# Reading a nanobody interface: the DUF3775 domain

The starting design is a 121-residue nanobody that sits with all three CDR loops against helices and a loop of its target, a DUF3775 domain-containing protein from Alphaproteobacteria. Every structure and outcome here is a computational prediction, and none comes from an assay.

Target sequence, possibly one domain of the protein: MAETLQETEGDLSRDEITQEIESMNDEQKDALVALFWIGRGDAEPAEWEATKALARQQHDGLVSRYLLGQPEVGEFLTEGLERMLEFGVD

Starting design: QVQLVESGGGLVQAGGSLRLSCAASGFTFPVWRMEWYRQAPGKEREGVASIITDGHGTRYADSVKGRFTISRDNAKNTVYLQMNSLKPEDTAVYYCNVRTISLSAPPEEYWGQGTQVTVSA

Predicted structure:
């Protein structure tokens, strides 16, 4: 039987998203948080490394709990990724 | 209790210099970004200079580049604005702005009370 994958943005369960995030290594988690902060406007793409370092300093709790508790997290992650891709094309 | 205490404003002749300070205290989390803004009478508040916690992410408004320098002392949680070659157009109330971000608390933004800078012709 072919495996059917029916995942679209916003359709993943909270538990599935939690597992995805918590399976990441520290660098991946720091990058995810940094993308969120850049997308929300707290930081600029040129500040990428400093923003990741700030996220790393604060690894006292679960990154998944933080991100899933934030309003519009998917929208800001998307915006952060778009801003970083635009910055890198330069 | 969070407090921002600005100092260093005053009256100076064109071509002169002033150094503004903003001492930040009472924060539970590291201060991420410290900025200076200014507002002249009848104008909108505008960004002047910005610095992030590692001291490398400095930015300046075009009107002040080469004349103003932002710096910070993380041990004192204080941001400075060295203003050289002052022009009458620099006359304004200068405001300190501080921002935090954290994995354990909502982002916070605070403004100082402002310090007057007056540059006479």
């Amino acid at each position: 039987m072919a495996e059917t994958l029916q995942e679209t943005e916003g359709d993943l369960s909270r538990d599935e998203i939690t597992q995805e995030i918590e399976s990441m290594n520290d660098e991946q988690k720091d990058a995810l948080v940094a993308l969120f902060w850049i997308g929300r406007g707290d930081a600029e793409p040129a500040e990428w490394e400093a923003t990741k370092a700030l996220a790393r300093q604060q690894h006292d709790g679960l990154v998944s709990r933080y991100l899933l508790g934030q309003p519009e997290v998917g929208e800001f992650l998307t915006e952060g990724l778009e801003r970083m891709l635009e910055f890198g094309v330069d | 209790q969070v407090q921002l205490v600005e100092s260093g404003g005053g009256l100076v002749q064109a071509g002169g210099s002033l150094r503004l300070s903003c001492a930040a205290s009472g924060f539970t989390f590291p201060v991420w970004r410290m900025e200076w803004y200014r507002q002249a009478p009848g104008k909108e508040r505008e960004g002047v200079a910005s610095i992030i916690t590692d001291g490398h992410g400095t930015r300046y408004a075009d009107s002040v580049k080469g004349r103003f320098t932002i710096s910070r002392d993380n041990a004192k949680n204080t941001v400075y604005l060295q203003m050289n070659s002052l022009k009458p157009e620099d006359t304004a109330v200068y405001y300190c702005n501080v921002r935090t971000i954290s994995l354990s608390a909502p982002p916070e933004e605070y403004w100082g009370q402002g310090t007057q800078v007056t540059v006479s012709a």

Residues are numbered sequentially along each chain, without an antibody numbering scheme.

In CDR1, the binder's Trp32 rests on target Ala50 and Leu54, and both Trp32 and Arg33 hydrogen-bond to the backbone of target Asp42. The binder's Arg33 and Arg59 form salt bridges with target Glu47, which Ile52 of CDR2 also touches. In CDR3, Ile101 and Leu103 lie against target Trp37 and nearby residues, Ser102 hydrogen-bonds to target Gln58, and Pro107 meets target Arg40.

Each step changes the binder, beginning from the best design so far.

## Step 1: Position 103

Is Leu103 to Val a neutral change for binding?

Result: Yes, it is predicted to be about neutral, and Leu103 stays. The shorter valine gives up target Val33 and His59 but keeps Trp37, Gln58, Tyr66 and the backbone hydrogen bond to Gln58. The binder's Arg33 also loses its bond to target Asp42. The remaining contacts appear sufficient to seat a smaller hydrophobic residue.

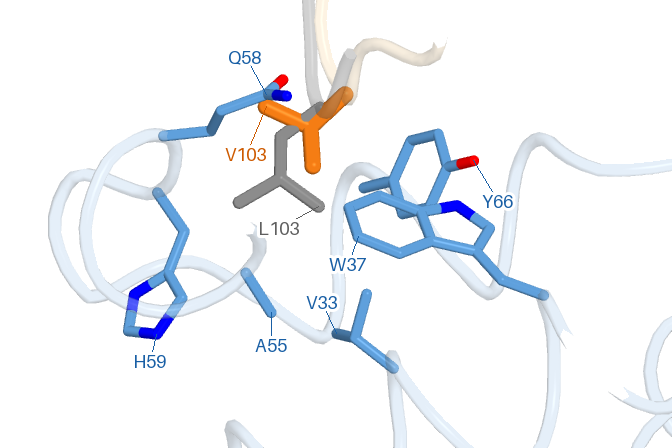
Leu103 to Val, with the old side chain gray, the new one orange and target residues including Val33, Trp37, Gln58 and Tyr66 blue. Dashes in these pictures mark polar contacts in a single prediction; only those that persist from model to model count as bonds in the text.

## Step 2: Positions 103 and 107

How would Leu103 to His with Pro107 to Gly change the interaction?

Result: It would be expected to weaken it greatly, and both changes are dropped. No reliable pose emerges, so new contacts cannot be read. Histidine may be too polar for the patch around target Trp37 and Tyr66, while glycine may loosen CDR3 where proline met target Arg40. Either could be responsible.

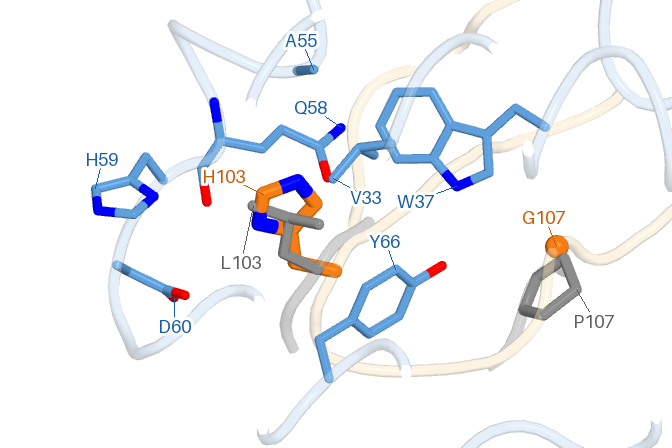
Leu103 to His and Pro107 to Gly, with target Val33, Trp37, Gln58 and Tyr66.

## Step 3: Positions 101 and 103

If only gains in binding count, does Ile101 to Met with Leu103 to Met qualify?

Result: It qualifies; predicted binding goes up, and both changes carry forward. Met101 keeps isoleucine's contacts with target Trp37, Asp42 and Leu54. Met103 trades target His59 for Val63 and retains its other partners. Flexible, unbranched side chains may settle better into this largely hydrophobic surface, though neither change can be credited alone.

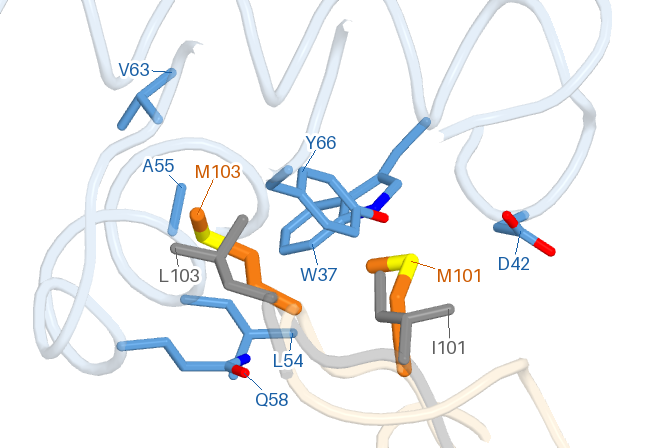
Ile101 to Met and Leu103 to Met, with target Trp37, Leu54, Val63 and Tyr66.

## Step 4: Positions 52 and 54

Does the variant with Ile52 to Tyr and Asp54 to Val bind more tightly or more loosely than the best design so far?

Result: Far more loosely in the prediction, so it is set aside. Tyr52 adds a hydrogen bond to target Glu47 and contact with Ala50. Binder position 54, which only grazed Ala50, now lies against target Ala53, Leu54 and Gln57, and the binder's Arg99 gains a salt bridge to target Asp42.

However, binder Trp32 and Ser102 lose their hydrogen bonds, and Pro107 leaves target Arg40. The new contacts seem to come at the cost of the original seating.

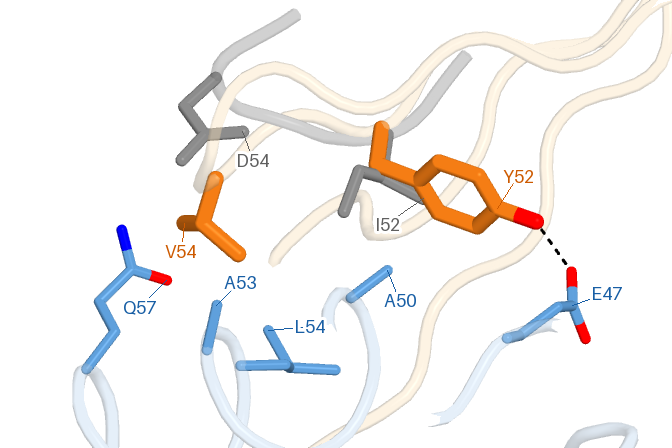
Ile52 to Tyr and Asp54 to Val, with the old binder laid onto the new pose beside target Glu47, Ala50, Ala53, Leu54 and Gln57.

## Step 5: Position 101

Does Met101 to Phe leave binding better or worse?

Result: Much worse, as modelled, and Met101 stays. Phenylalanine still touches target Trp37, Asp42 and Leu54, but the backbone hydrogen bond to Gln58 disappears. Binder Ser102 also loses its bond to that glutamine, and Trp32 loses its bond to target Asp42 and its contact with Ala43. The rigid ring is probably too bulky for the site.

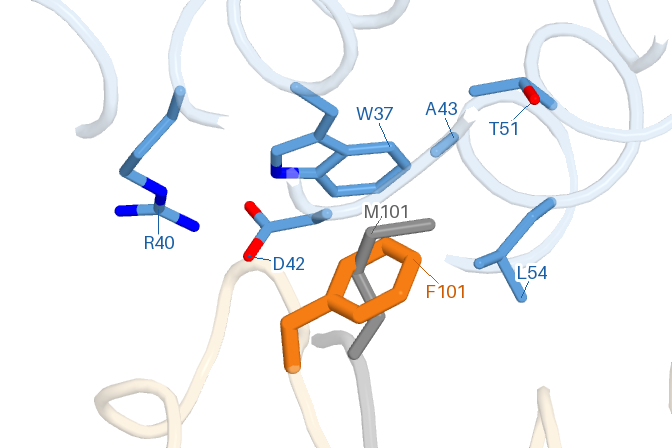
Met101 to Phe, with target Trp37, Arg40, Asp42 and Leu54.

## Step 6: Position 30

Is Pro30 to Glu neutral as far as binding goes?

Result: No, it is predicted to be severely detrimental and is discarded. This CDR1 proline only brushes target Leu54 and Gln58, yet the variant has no dependable pose. Such slight contact does not explain the loss. Proline may shape the loop that carries binder Trp32 and Arg33, and a negative charge may also suit this acidic target poorly.

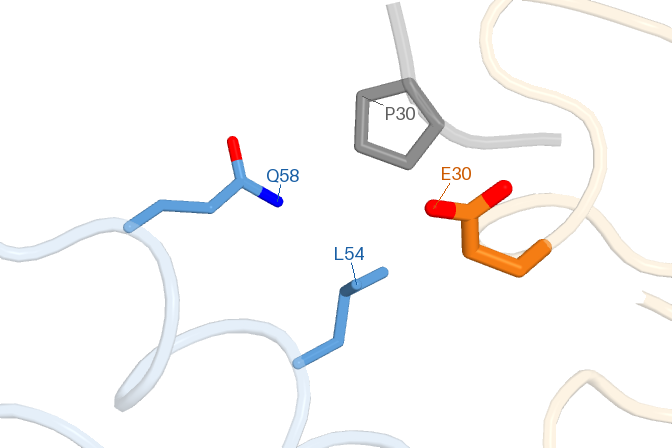
Pro30 to Glu, laid onto the earlier design's pose near target Leu54 and Gln58.

## Step 7: Position 30

How would Pro30 to His affect the interaction?

Result: It would be expected to weaken it sharply, so Pro30 stays. Again no trustworthy pose is found. Histidine is mostly uncharged, so negative charge cannot explain both results. More likely, CDR1 needs proline's backbone constraint, or a larger polar side chain fits badly beside target Leu54.

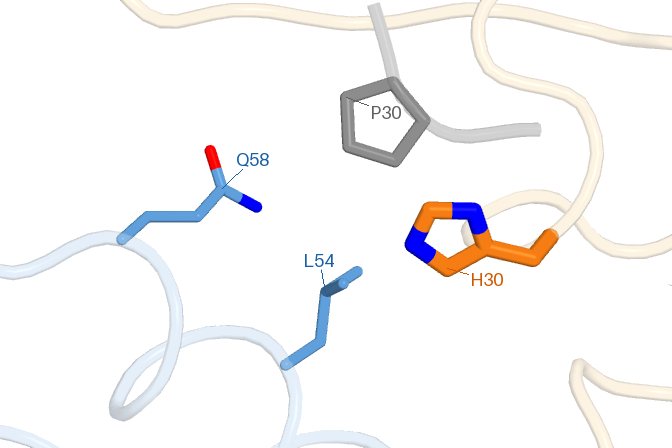
Pro30 to His, laid onto the earlier design's pose near target Leu54 and Gln58.

## Step 8: Positions 52 and 107

Does Ile52 to Arg with Pro107 to Trp qualify as an improvement?

Result: It doesn't; computed binding falls steeply, and neither change is kept. Arg52 adds a salt bridge to target Glu47, binder Arg99 gains one to Asp42, and Met101 reaches target Ala43. But Trp107 finds no lasting contact where proline met target Arg40, Trp32 leaves target Thr51, and Met103 leaves target Val63. Added charge pairs apparently cannot offset the disturbed packing, whichever change causes it.

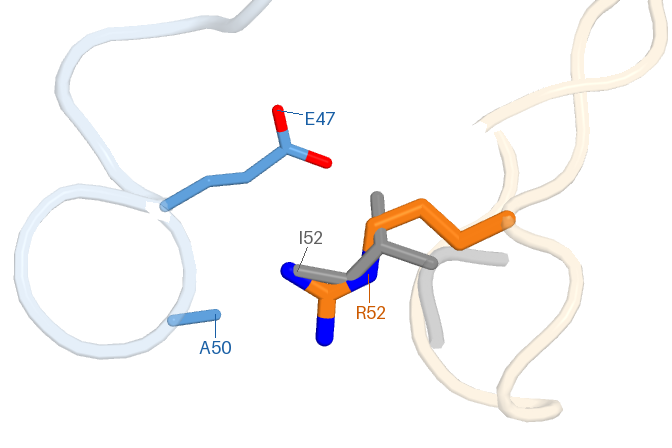
Ile52 to Arg, with target Glu47 and Ala50.

## Step 9: Position 104

Does the Ser104 to Leu variant bind more tightly or more loosely?

Result: Neither; it is predicted to bind about as well, and Ser104 stays. Serine skims target Gln58 and Asp60, and leucine only skims Gln58. This CDR3 position seems to lie at the rim, where a larger hydrophobic side chain has little to bury itself against.

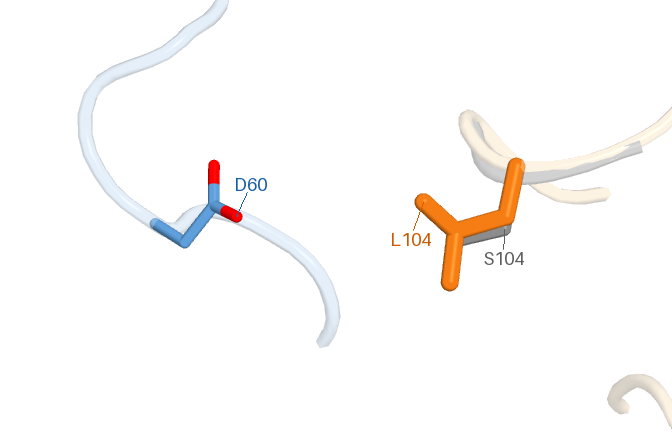
Ser104 to Leu, with target Asp60.

## Step 10: Positions 104 and 107

Is predicted binding better or worse with Ser104 to Thr and Pro107 to Ile?

Result: Worse, and the pair is dropped. Thr104 remains marginal beside target Gln58, while Ile107 contacts target Asp42 in place of Arg40. Since position 104 tolerates leucine, losing proline is the likelier cause, although this step does not isolate it.

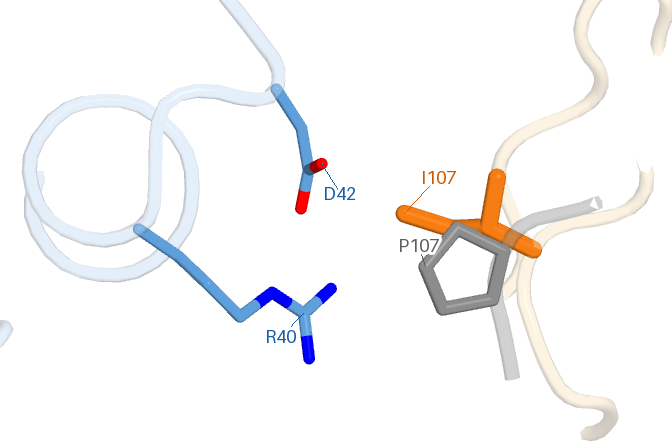
Pro107 to Ile, with target Arg40 and Asp42.

## Step 11: Position 101

Is Met101 to Leu a neutral change?

Result: No, it is predicted to be beneficial, and Leu101 carries forward. Leucine touches the same target residues, Trp37, Asp42 and Leu54, and keeps the backbone bond to Gln58. The contacts alone do not explain the gain. Leucine may fill the space more snugly while giving up less flexibility than methionine.

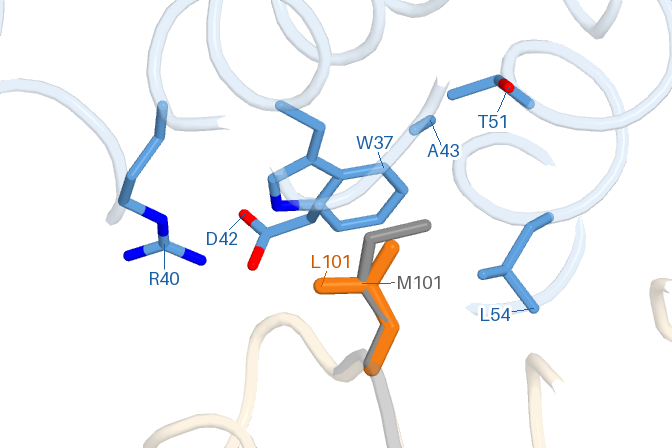
Met101 to Leu, with target Trp37, Asp42, Thr51 and Leu54.

## Step 12: Position 101

How would Leu101 to Ile change the interaction?

Result: It would weaken it, according to the prediction, so Leu101 stays. Isoleucine keeps the same partners, but neighboring Ser102 loses its hydrogen bond to target Gln58. Isoleucine branches closer to the backbone and may nudge the loop. Ser102 does make that bond beside Ile101 in the starting design, so any such effect depends on context.

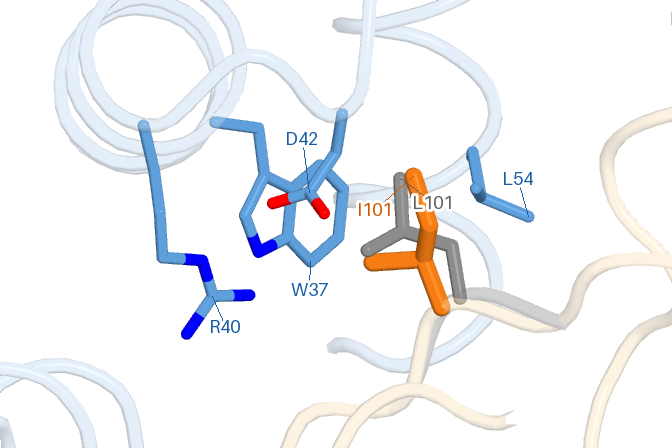
Leu101 to Ile, with target Trp37, Arg40, Asp42 and Leu54.

## Step 13: Position 53

If the test is improved binding, does Thr53 to Ile qualify?

Result: It qualifies; modelled binding rises, and Ile53 carries forward. Neither side chain makes sustained contact with the target from this CDR2 position. Elsewhere, binder Pro30 now settles on target Leu54, and Trp32 gains contact with target Glu47. The effect is probably indirect, perhaps through packing within the nanobody that positions CDR1.

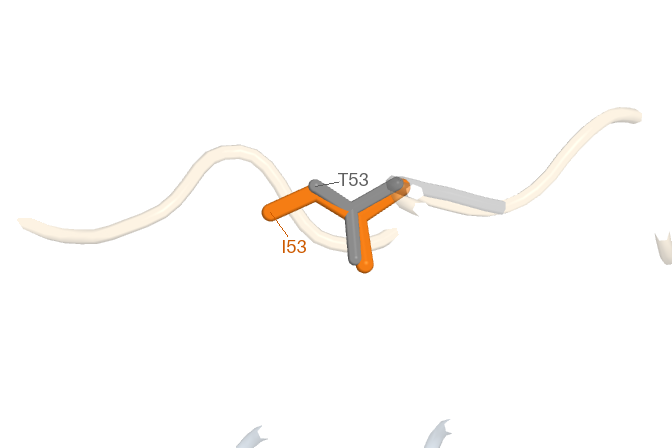
Thr53 to Ile, with no target residue close enough to be drawn.

## Step 14: Positions 101 and 102

Does the variant with Leu101 to Met and Ser102 to Phe bind more tightly or more loosely?

Result: More loosely, by prediction, and neither change is kept. Met101 retains leucine's packing and makes a backbone bond to target Gln58, which Leu101 lacks in the current design. Phe102 leans on Gln58 but cannot supply serine's hydrogen bond. Binder Pro30 leaves target Leu54, and Arg33 loses its bond to target Asp42. Methionine already trails leucine in step 11, so phenylalanine's share is uncertain.

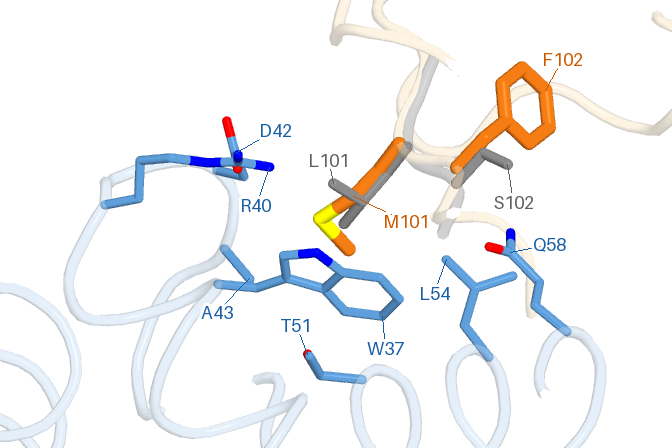
Leu101 to Met and Ser102 to Phe, with target Trp37, Asp42, Leu54 and Gln58.

## Step 15: Position 103

Does Met103 to Trp leave binding better or worse than in the best design so far?

Result: Worse, as computed, and Met103 stays. Tryptophan spreads onto target His59, Gly61 and Leu62 but loses Val33, and binder Ser102 loses its bond to target Gln58. The large ring may lie across the patch instead of fitting into it.

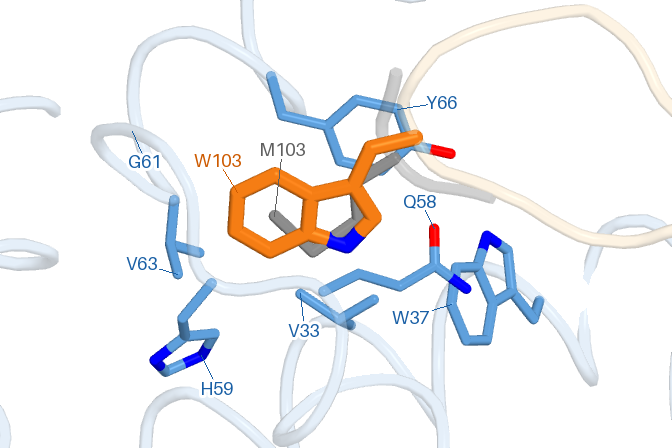
Met103 to Trp, with target Val33, Trp37, His59, Val63 and Tyr66.

## Step 16: Position 104

Is Ser104 to Ala neutral for binding?

Result: Yes, it is predicted to be about neutral, and Ser104 stays. Both residues merely graze target Gln58. Together with the leucine result, this suggests that the serine hydroxyl contributes little.

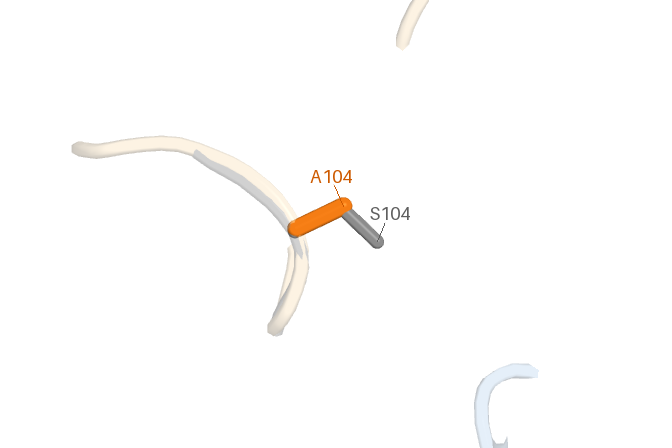
Ser104 to Ala, with no target residue close enough to be drawn.

## The final design

The best design overall comes from step 13 and differs from the start by Thr53 to Ile, Ile101 to Leu and Leu103 to Met. It is predicted to bind far better than the starting design, with a confidently modelled interface.

Final sequence: QVQLVESGGGLVQAGGSLRLSCAASGFTFPVWRMEWYRQAPGKEREGVASIIIDGHGTRYADSVKGRFTISRDNAKNTVYLQMNSLKPEDTAVYYCNVRTLSMSAPPEEYWGQGTQVTVSA

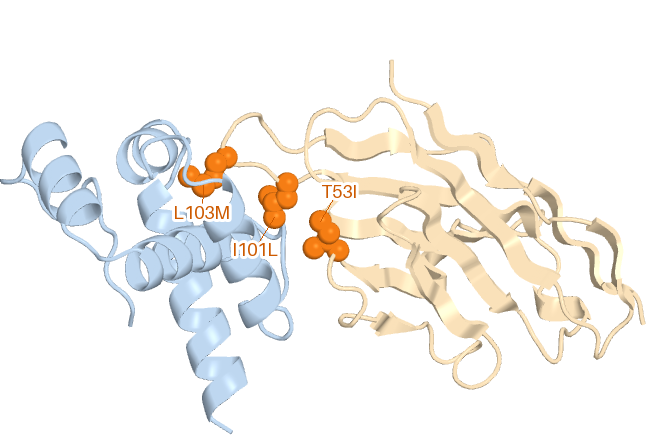
The whole final complex, with the target pale blue, the binder pale orange and the side chains that differ from the start as orange spheres.

## What this target wants from a binder

The predictions favor medium-sized, nonaromatic hydrophobic residues on the helical surface around target Trp37. At binder position 101, against target Trp37, Asp42 and Leu54, leucine does best of those tried. At 103, methionine reaches target Val33, Val63 and Tyr66, although its benefit is never isolated. Between them, Ser102 offers a small polar partner for target Gln58, and several weaker variants lose that bond.

By the target's acidic loop, the favored design keeps Trp32 and Arg33 bonded to the backbone of target Asp42, with Arg33 paired to Glu47. Binder Ile52, Asp54 and Arg59 rest against target Glu47, Ala50 and Glu44, respectively. Isoleucine at 53 appears to help indirectly, while position 104 tolerates serine, alanine or leucine.

The predictions argue against phenylalanine at 101, tryptophan at 103 and polar replacements for Pro30. Replacing Pro107 or enlarging Ile52 also fares badly, though only paired changes test these. Extra contacts and salt bridges are not favored when they cost the packing and hydrogen bonds that already seat the nanobody.